# A minibinder against a Campylobacter lytic transglycosylase domain protein

The target was a Campylobacter protein containing a lytic transglycosylase domain, and the sequence used may be only part of the full protein. The site lay along its largely hydrophobic N-terminal helix and extended onto a neighbouring patch of aromatic, aliphatic and charged side chains.

Target sequence: MKAIFFLTSLLFTNLLFAQKNYFIQAGEKFGINPQLLWAIAYKESRLIPDIISKPNKNGTYDIGIMQINSIHLPRLKKQYGINENDLLRPKINIFVGAEILKMCLDKHGLNEEGITCYNGRIINNPYGKEVIKLLKKARITNGKIN

The starting design was a helical minibinder of 89 residues: MSSKLALQTAYVQEEEFREFIRDFLANAAKNMGDNPKLKKEMREFVAKNKNDPEFIKEIKALLKKAFGLIPDEYVRMFINSLAEFFASQ

The two are predicted to dock like this:
Amino acid sequence: MKAIFFLTSLLFTNLLFAQKNYFIQAGEKFGINPQLLWAIAYKESRLIPDIISKPNKNGTYDIGIMQINSIHLPRLKKQYGINENDLLRPKINIFVGAEILKMCLDKHGLNEEGITCYNGRIINNPYGKEVIKLLKKARITNGKIN
Amino acid sequence: MSSKLALQTAYVQEEEFREFIRDFLANAAKNMGDNPKLKKEMREFVAKNKNDPEFIKEIKALLKKAFGLIPDEYVRMFINSLAEFFASQ
Repeated sequence: MKAIFFLTSLLFTNLLFAQKNYFIQAGEKFGINPQLLWAIAYKESRLIPDIISKPNKNGTYDIGIMQINSIHLPRLKKQYGINENDLLRPKINIFVGAEILKMCLDKHGLNEEGITCYNGRIINNPYGKEVIKLLKKARITNGKIN
Repeated sequence: MSSKLALQTAYVQEEEFREFIRDFLANAAKNMGDNPKLKKEMREFVAKNKNDPEFIKEIKALLKKAFGLIPDEYVRMFINSLAEFFASQ
């Protein structure tokens, strides 16, 4: 086995475990199933934390692992001192995404409509169905107890 | 704790990063098992490359994908921990 492949494969796997802990922490903080947060992050960025989208038609763009829309930047700066570069850090991004999802779920319920609200308009939008499908296929283990 | 205070504590802390290092090295030990060829290869590879600018750059890039921006001191801490661990193997 080549040493570089062993090291990089092991590192990649362990970095995914670090991200898992962020979803668990955010889920605990906001009362959201961590698997739901994970499913949204997977759909939005494939769990890639340092991605910024091409601009949307309205000139906004989406930032980081949960694709936080740039329309939130003024609020995040005022309320928390969070700037755009901070949203490339997965822990901060996931917590902000969980806050936004919490507002959606409070408004629409823990259902397809509440999940779709994270993406935007609810009408003619398959987003919630696609997230629920990912949830049914995906599992987040409860750590290393086995 | 308020949402504002909880988000302020979401930054990667040195203690959290040191815990990641311990978990990573424990997993490295487990995955090497009693494989003397792999242990030798890892020891020699890390000793040769620990100060190589391209190796450091690659490690930093991988760590940034998981943690976002991190101090260069943390990148050095991780590589030093690798070197110490694999030298003992």

Every structure and binding outcome described here was computed, and none was measured.

In the starting model, binder helices 2 to 5 gathered around the target's N-terminal helix, while binder helix 1 rested on the patch around target Y80 and I92. Each design was made from the best design so far and judged against it.

## 1. M42F

Computationally, the binder carrying M42F bound less well than the starting design. M42, in binder helix 3, had lain against target A3 and F6, and the variant could not be placed reliably on the target. Methionine can bend around its neighbours, so a rigid ring may have been the wrong shape here despite being hydrophobic.

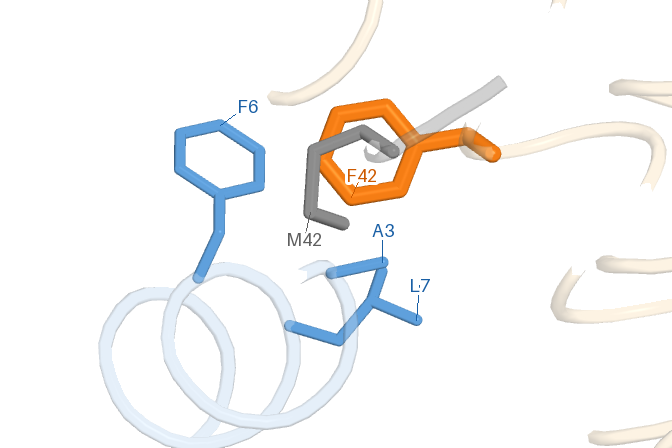
M42F beside target A3, F6 and L7, with the old side chain in gray, the new one in orange and target residues in blue. Throughout, dashed lines are the polar contacts of just the one model drawn; some don't hold up in repeat predictions, and the text doesn't count them.

## 2. L7S, E16N, N27E and F67Y

In this binder, L7S, E16N, N27E and F67Y sharply reduced predicted binding, and no dependable complex emerged. Binder L7 had rested on target Y80 and I82, binder E16 had paired with target K91 and Y22, binder N27 had hydrogen-bonded to target N14, and binder F67 had covered target L15, A18 and Y22. Giving up both hydrophobic surface and a salt bridge was probably costly, though no single change could be blamed.

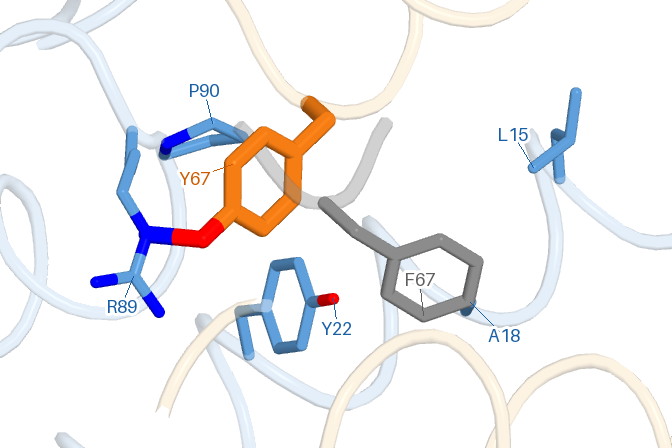
F67Y with target L15, A18, Y22, R89 and P90.

## 3. V12W, N27E, I59L and F67V

With V12W, N27E, I59L and F67V, predicted binding went down. The new tryptophan reached from a binder loop to target Y22 and R89, while position 59 stayed marginal. However, binder E27 lay against target L10 without the hydrogen bond to N14, and the small valine at 67 no longer covered target L15 and A18. Those losses may have outweighed what the tryptophan added.

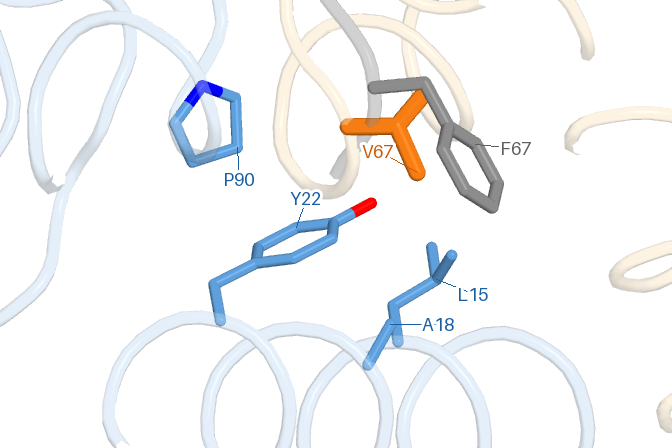
F67V with target L15, A18, Y22 and P90.

## 4. K4R

Modelled binding after K4R remained comparable to that of the starting design. The lysine in binder helix 1 had no consistent partner, whereas arginine hydrogen-bonded to the backbone of target Q79 and leaned on Y80. These extra contacts brought no clear benefit, perhaps because a peripheral hydrogen bond merely replaces one to water. The change was not kept.

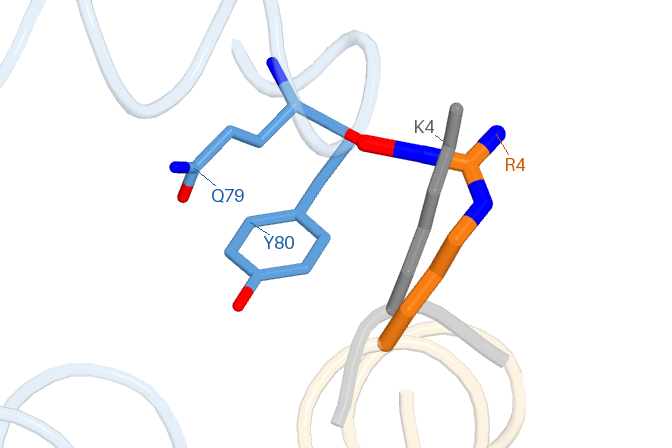
K4R with target Q79 and Y80.

## 5. F24E and L38V

The variant with F24E and L38V was predicted to be a worse binder than the starting design, and its position on the target was uncertain. F24, in binder helix 2, had spanned target L7, L10, L11 and N14, while binder L38 had met target F6. Burying a carboxylate among leucines is expensive, which made F24E the likelier culprit, although the shorter valine may have contributed.

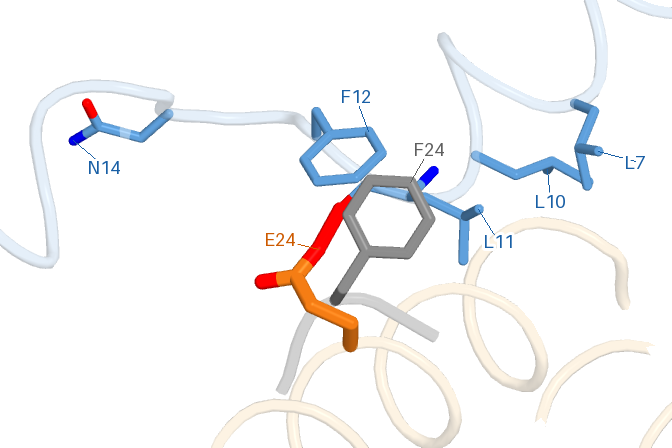
F24E with target L7, L10, L11, F12 and N14.

## 6. S3E, Y11F, N27E and A66Q

With S3E, Y11F, N27E and A66Q included, the binder was expected to underperform the starting design. Binder S3 had touched target Y80, binder Y11 target R89 and I92, binder N27 target N14, and binder A66 target L15. The variant gave no trustworthy arrangement to inspect, so a disturbed hydrogen bond at 27 and crowding at 66 remained only possibilities.

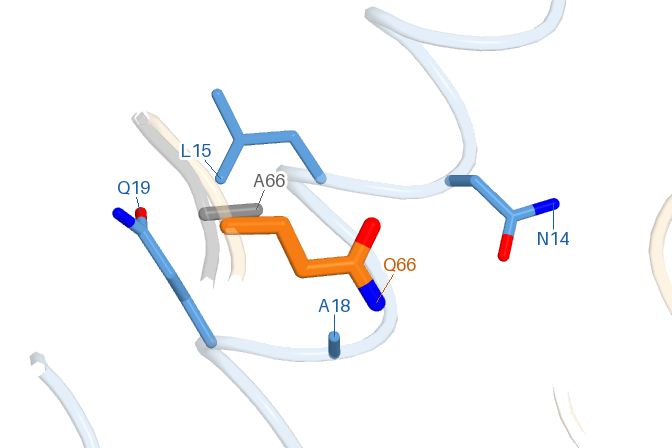
A66Q with target N14, L15, A18 and Q19.

## 7. E58L and L69R

Computationally, the binder carrying E58L and L69R bound more favorably than the starting design. In binder helix 4, E58 had made no lasting contact, whereas leucine brushed target I4 and T8. Loop position 69 traded a light touch on target R89 for similar ones on N85 and L88. Binder L62 also settled onto target T8, and binder F20 onto target A18.

Removing a charge beside the hydrophobic helix may have let the neighbours seat better, though the changes were not tested separately. Both were carried forward in the new best design so far.

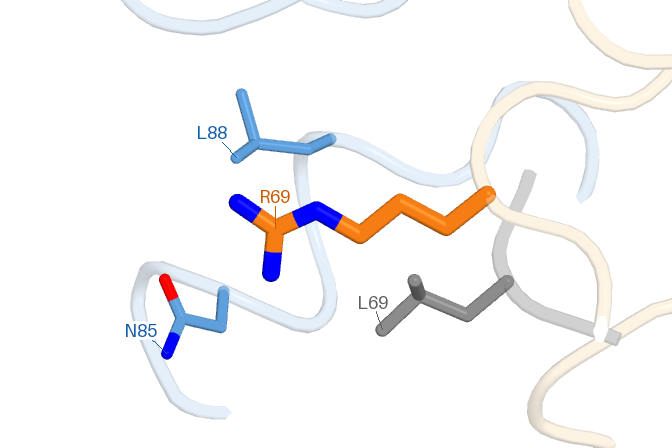
L69R with target N85 and L88.

## 8. A10M, L63S, F67W and G68W

Together, A10M, L63S, F67W and G68W reduced predicted binding. Binder W68 took over the surface on target L15, A18 and Y22 that binder F67 had occupied, and W67 moved toward target Q19, F23 and P49. The methionine reached target Y80, I92 and F95, while the serine only grazed target L15. The bulky rings seemed to rearrange the interface without improving its fit, and binder F20 lost target A18.

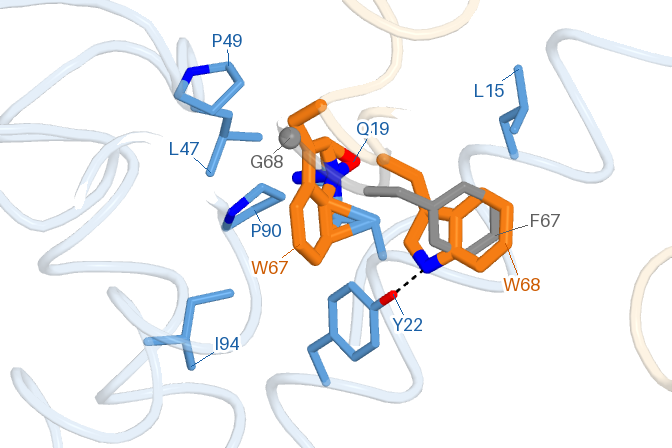
F67W and G68W, with the old binder laid onto the new pose, near target L15, Q19, Y22, P49 and P90.

## 9. F24L and F45V

With F24L and F45V, computed binding fell. Binder L24 kept target L10, L11 and N14 but no longer reached target L7, while binder V45 still met target A3 and I4. Elsewhere, binder F20, L62 and F67 lost their hold on target L11, T8 and L15, respectively. Both replacements were hydrophobic, which suggested that size or ring shape mattered at one or both positions.

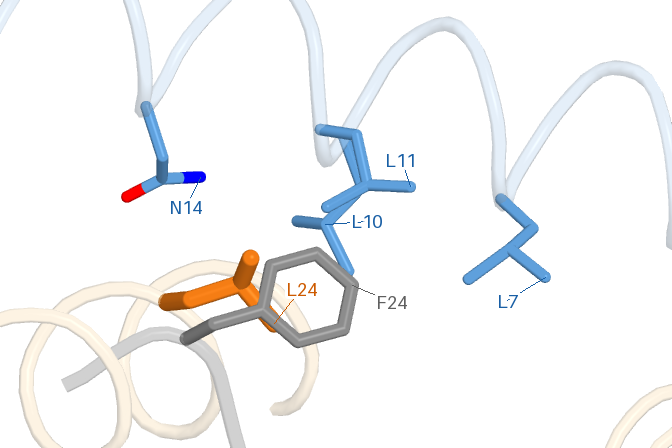
F24L with target L7, L10, L11 and N14.

## 10. N27D, L63V, K65E and L82K

Predicted binding deteriorated severely after N27D, L63V, K65E and L82K, leaving no credible model of the complex. Binder L63 and K65 had been marginal, but binder N27 had hydrogen-bonded to target N14, and L82 in binder helix 5 had sat against target L7. Lysine there would put a charge into the hydrophobic contact and might also upset the binder's fold. Aspartate at 27 lacked the amide's hydrogen-bond donor.

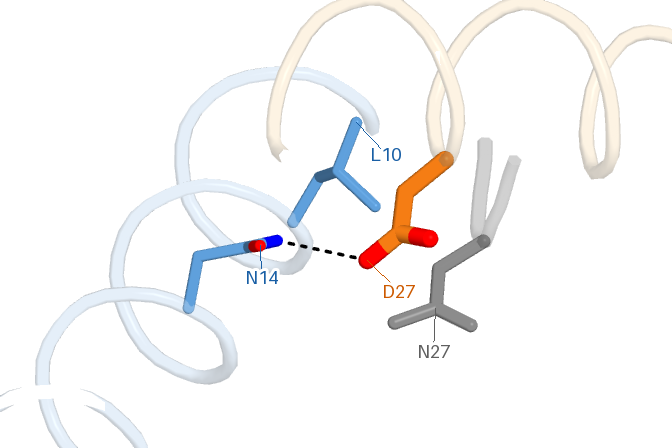
N27D with target L10 and N14.

## 11. M1Q, V46L, A66Q and R69I

The variant with M1Q, V46L, A66Q and R69I was modelled as a weaker binder than the best design so far. Binder Q1 and L46 did not engage the target, and binder I69 rested on target N85. Glutamine at 66 extended the alanine's contact from target L15 to A18, while binder F20 came away from target L11, L15 and A18. The longer side chain may have displaced that ring.

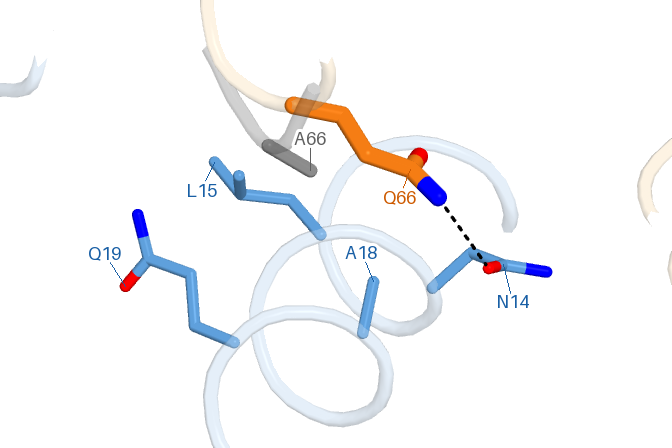
A66Q beside target N14, L15, A18 and Q19.

## 12. V12A

With V12A included, the binder was predicted to outbind the best design so far by a wide margin. The valine, in the loop after binder helix 1, had only grazed target Y22, and alanine had no regular partner at all. The differences lay elsewhere: binder K64 formed a salt bridge with target D50, binder Q13 met target R89, and binder A6 met target F30, while binder F67 left target A18 and Y22.

A smaller loop residue may have let the binder reseat, but the local contacts did not explain so large a gain. V12A was carried forward.

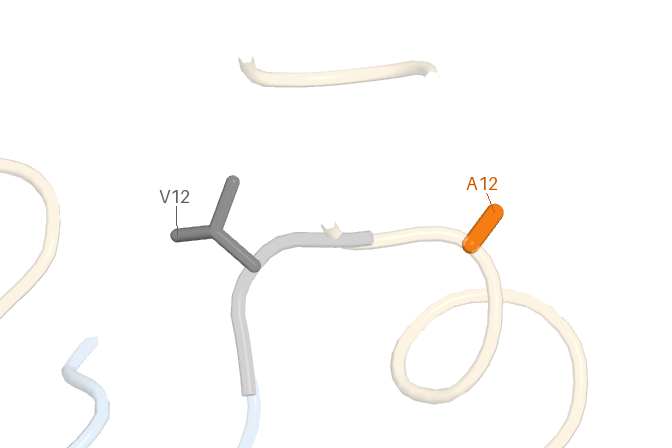
V12A, with the old binder laid onto the new pose and no target residue close enough to be drawn.

## 13. L7S, Q13S, E16N and L58E

Computationally, the binder carrying L7S, Q13S, E16N and L58E bound far less well than the best design so far. Serine at binder position 7 lost target Y80 and I82. Asparagine at 16 gave up the salt bridge to target K91 and the hydrogen bond to Y22. Binder S13 still hydrogen-bonded to target R89, and binder E58 returned a charge beside target I4. As in design 2, L7S and E16N accompanied a large drop, but their effects could not be separated.

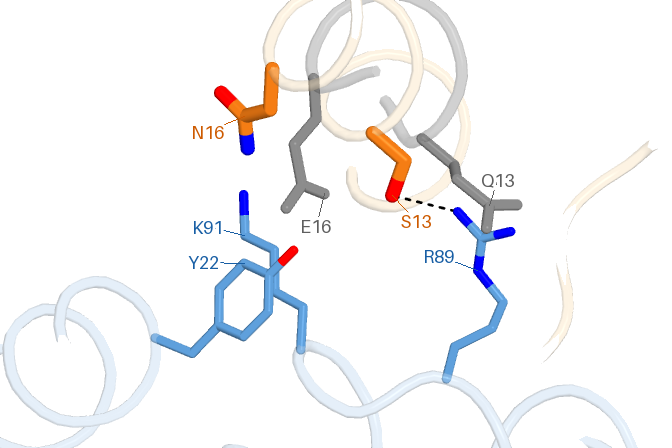
E16N and Q13S with target Y22, R89 and K91.

## 14. N31A

In this binder, N31A did not appreciably alter predicted binding. Asparagine and alanine both lay against target F6 from binder helix 2, suggesting that the amide contributed little. Binder A6 lost target F30 at no evident cost. The best design so far stayed as it was.

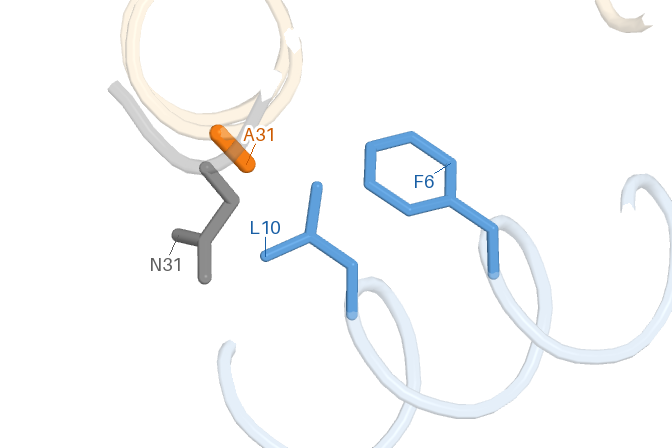
N31A with target F6 and L10.

## 15. A12V, Q13P, N31A and K65I

With A12V, Q13P, N31A and K65I, predicted binding went up. In binder helix 4, K65 had leaned on target L16, whereas isoleucine lay against target F12 and L15 and kept the backbone hydrogen bond to Q19. Binder A31 stayed on target F6. Binder V12 and P13 only skimmed target R89, and the glutamine's hydrogen bond to it was gone.

A branched hydrocarbon suited that greasy surface, making K65I a plausible but unproven source of the gain. Valine's return suggested that the preference at 12 depended on context, perhaps on the adjacent proline. All four changes were carried forward.

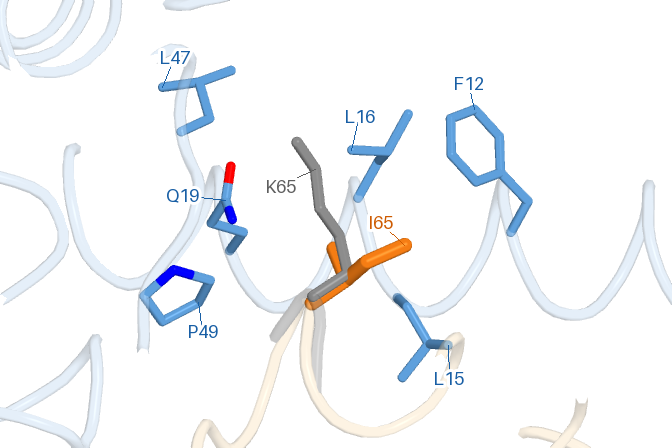
K65I with target F12, L15, L16, Q19, L47 and P49.

## 16. F24E and G68F

Modelled binding deteriorated greatly after F24E and G68F. Binder E24 hydrogen-bonded to target N14 and the backbone of L11 but lost the ring's contact with target L7. Those bonds probably could not repay the cost of burying an acid. Where glycine had made only glancing contacts, binder F68 pressed on target D50, whose salt bridge with binder K64 disappeared. Either change could have done the damage.

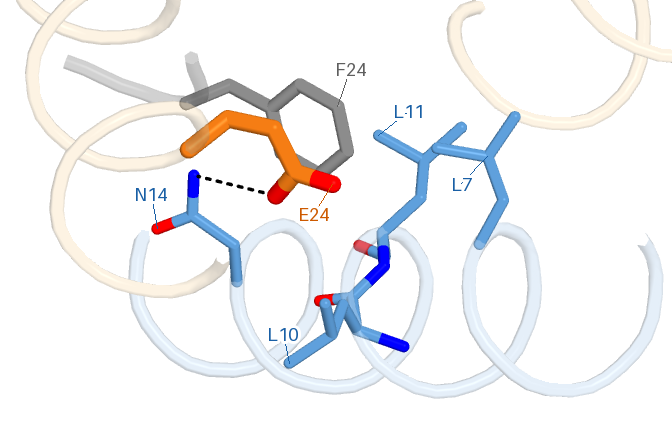
F24E with target L7, L10, L11 and N14.

## 17. E16R, E41F, M42R and K64E

The variant with E16R, E41F, M42R and K64E was predicted to be a much poorer binder than the best design so far, with no convincing placement on the target. Binder E16 and K64 had formed salt bridges with target K91 and D50, so reversing them would set like charges together. Arginine at 42 would bring a charge against target A3, F6 and L7, while binder E41 had been peripheral.

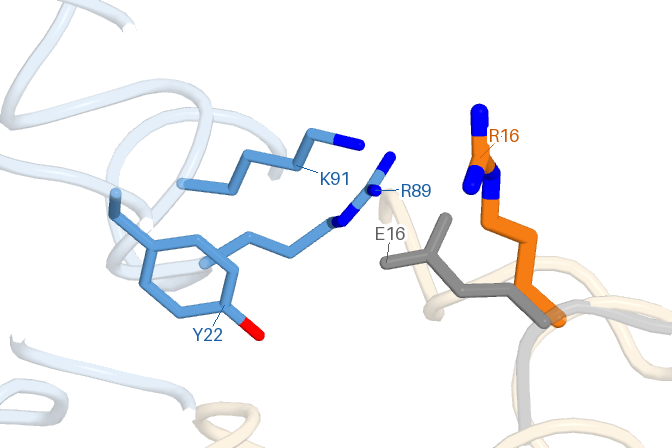
E16R, with the variant laid onto the earlier design's pose, near target Y22, R89 and K91.

## 18. T9H and E41F

With T9H and E41F included, the binder was expected to track the best design so far closely. Histidine in binder helix 1 firmed up a light contact with target D86, and binder F41 skimmed target M1 and A3 just as glutamate had. Neither change was kept, but this tolerance suggested that E41F was not the main problem in design 17.

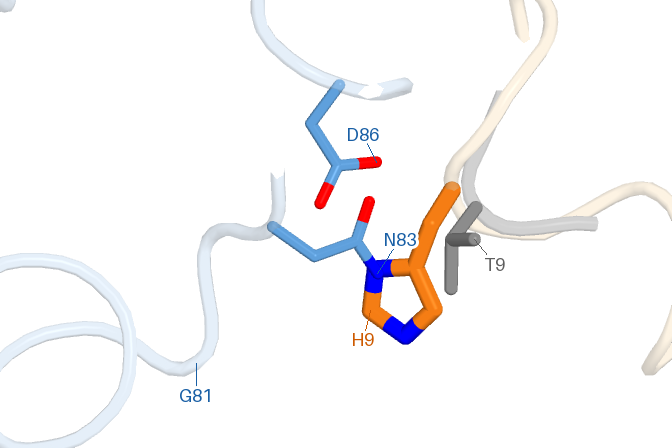
T9H with target G81, N83 and D86.

## 19. T9R, A10G, V12P and L25A

Computationally, the binder carrying T9R, A10G, V12P and L25A bound comparably to the best design so far. Binder positions 9, 10 and 12 remained in loose contact with the area around target N85, D86 and R89, and position 25 stayed out of the interface. Binder E16 gained a salt bridge with target R89 without a net benefit, and the changes were not kept.

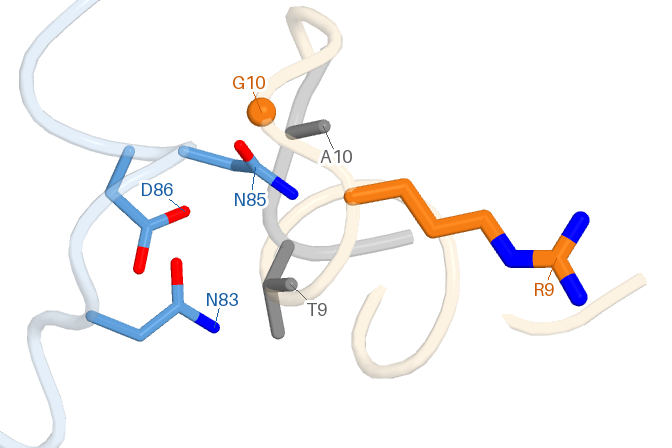
A10G and T9R with target N83, N85 and D86.

## The best design and what the target favored

Design 15 ranked highest overall and was predicted to bind far better than the start, with a confidently modelled interface. It differed from the start by Q13P, N31A, E58L, K65I and L69R.

Final sequence: MSSKLALQTAYVPEEEFREFIRDFLANAAKAMGDNPKLKKEMREFVAKNKNDPEFIKLIKALLKIAFGRIPDEYVRMFINSLAEFFASQ

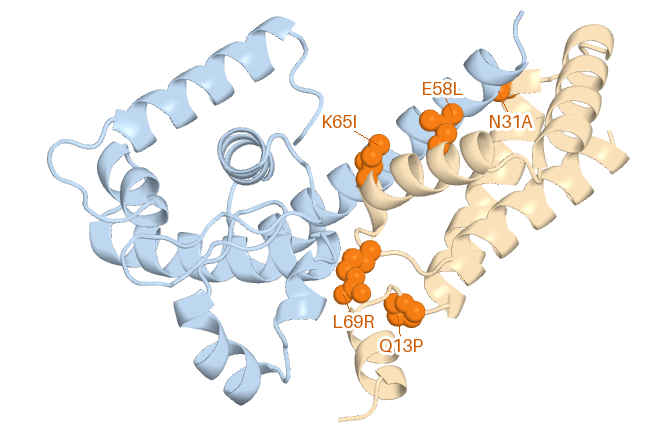
The whole final complex, with the target in pale blue, the binder in pale orange and side chains that differ from the start as orange spheres.

The predictions favored a close hydrophobic wrap around the target's N-terminal helix. Aromatic binder F20 and F24 covered the stretch from target L7 to L15, supported by binder F55, F78 and L82. Binder M32, L38, M42 and F45 enclosed target A3, I4 and F6, with flexible methionine preferred to phenylalanine at 42. Along binder helix 4, aliphatic L58, L62, L63 and I65, a small A66 and the ring of F67 covered target T8, L11, F12 and L15.

Around that core, the favored design had matched polar partners: an acid at binder 16 for target K91, an amide at binder 27 for target N14, and a base at binder 64 for target D50. Binder positions 4, 9, 25, 31 and 41 tolerated the changes that design comparisons could assess, whereas loop position 12 could matter greatly with hardly any contact of its own.

The predictions disfavored designs that put charges at binder 24, 42 or 82, replaced the amide at 27 with an acid, removed or reversed the salt bridges, shrank the interface aromatics, or added bulk at 66 to 68. Most of that evidence came from combined changes, so it supported the overall pattern more firmly than any single substitution: well-fitted nonpolar side chains against the target helix, with complementary charges at the rim.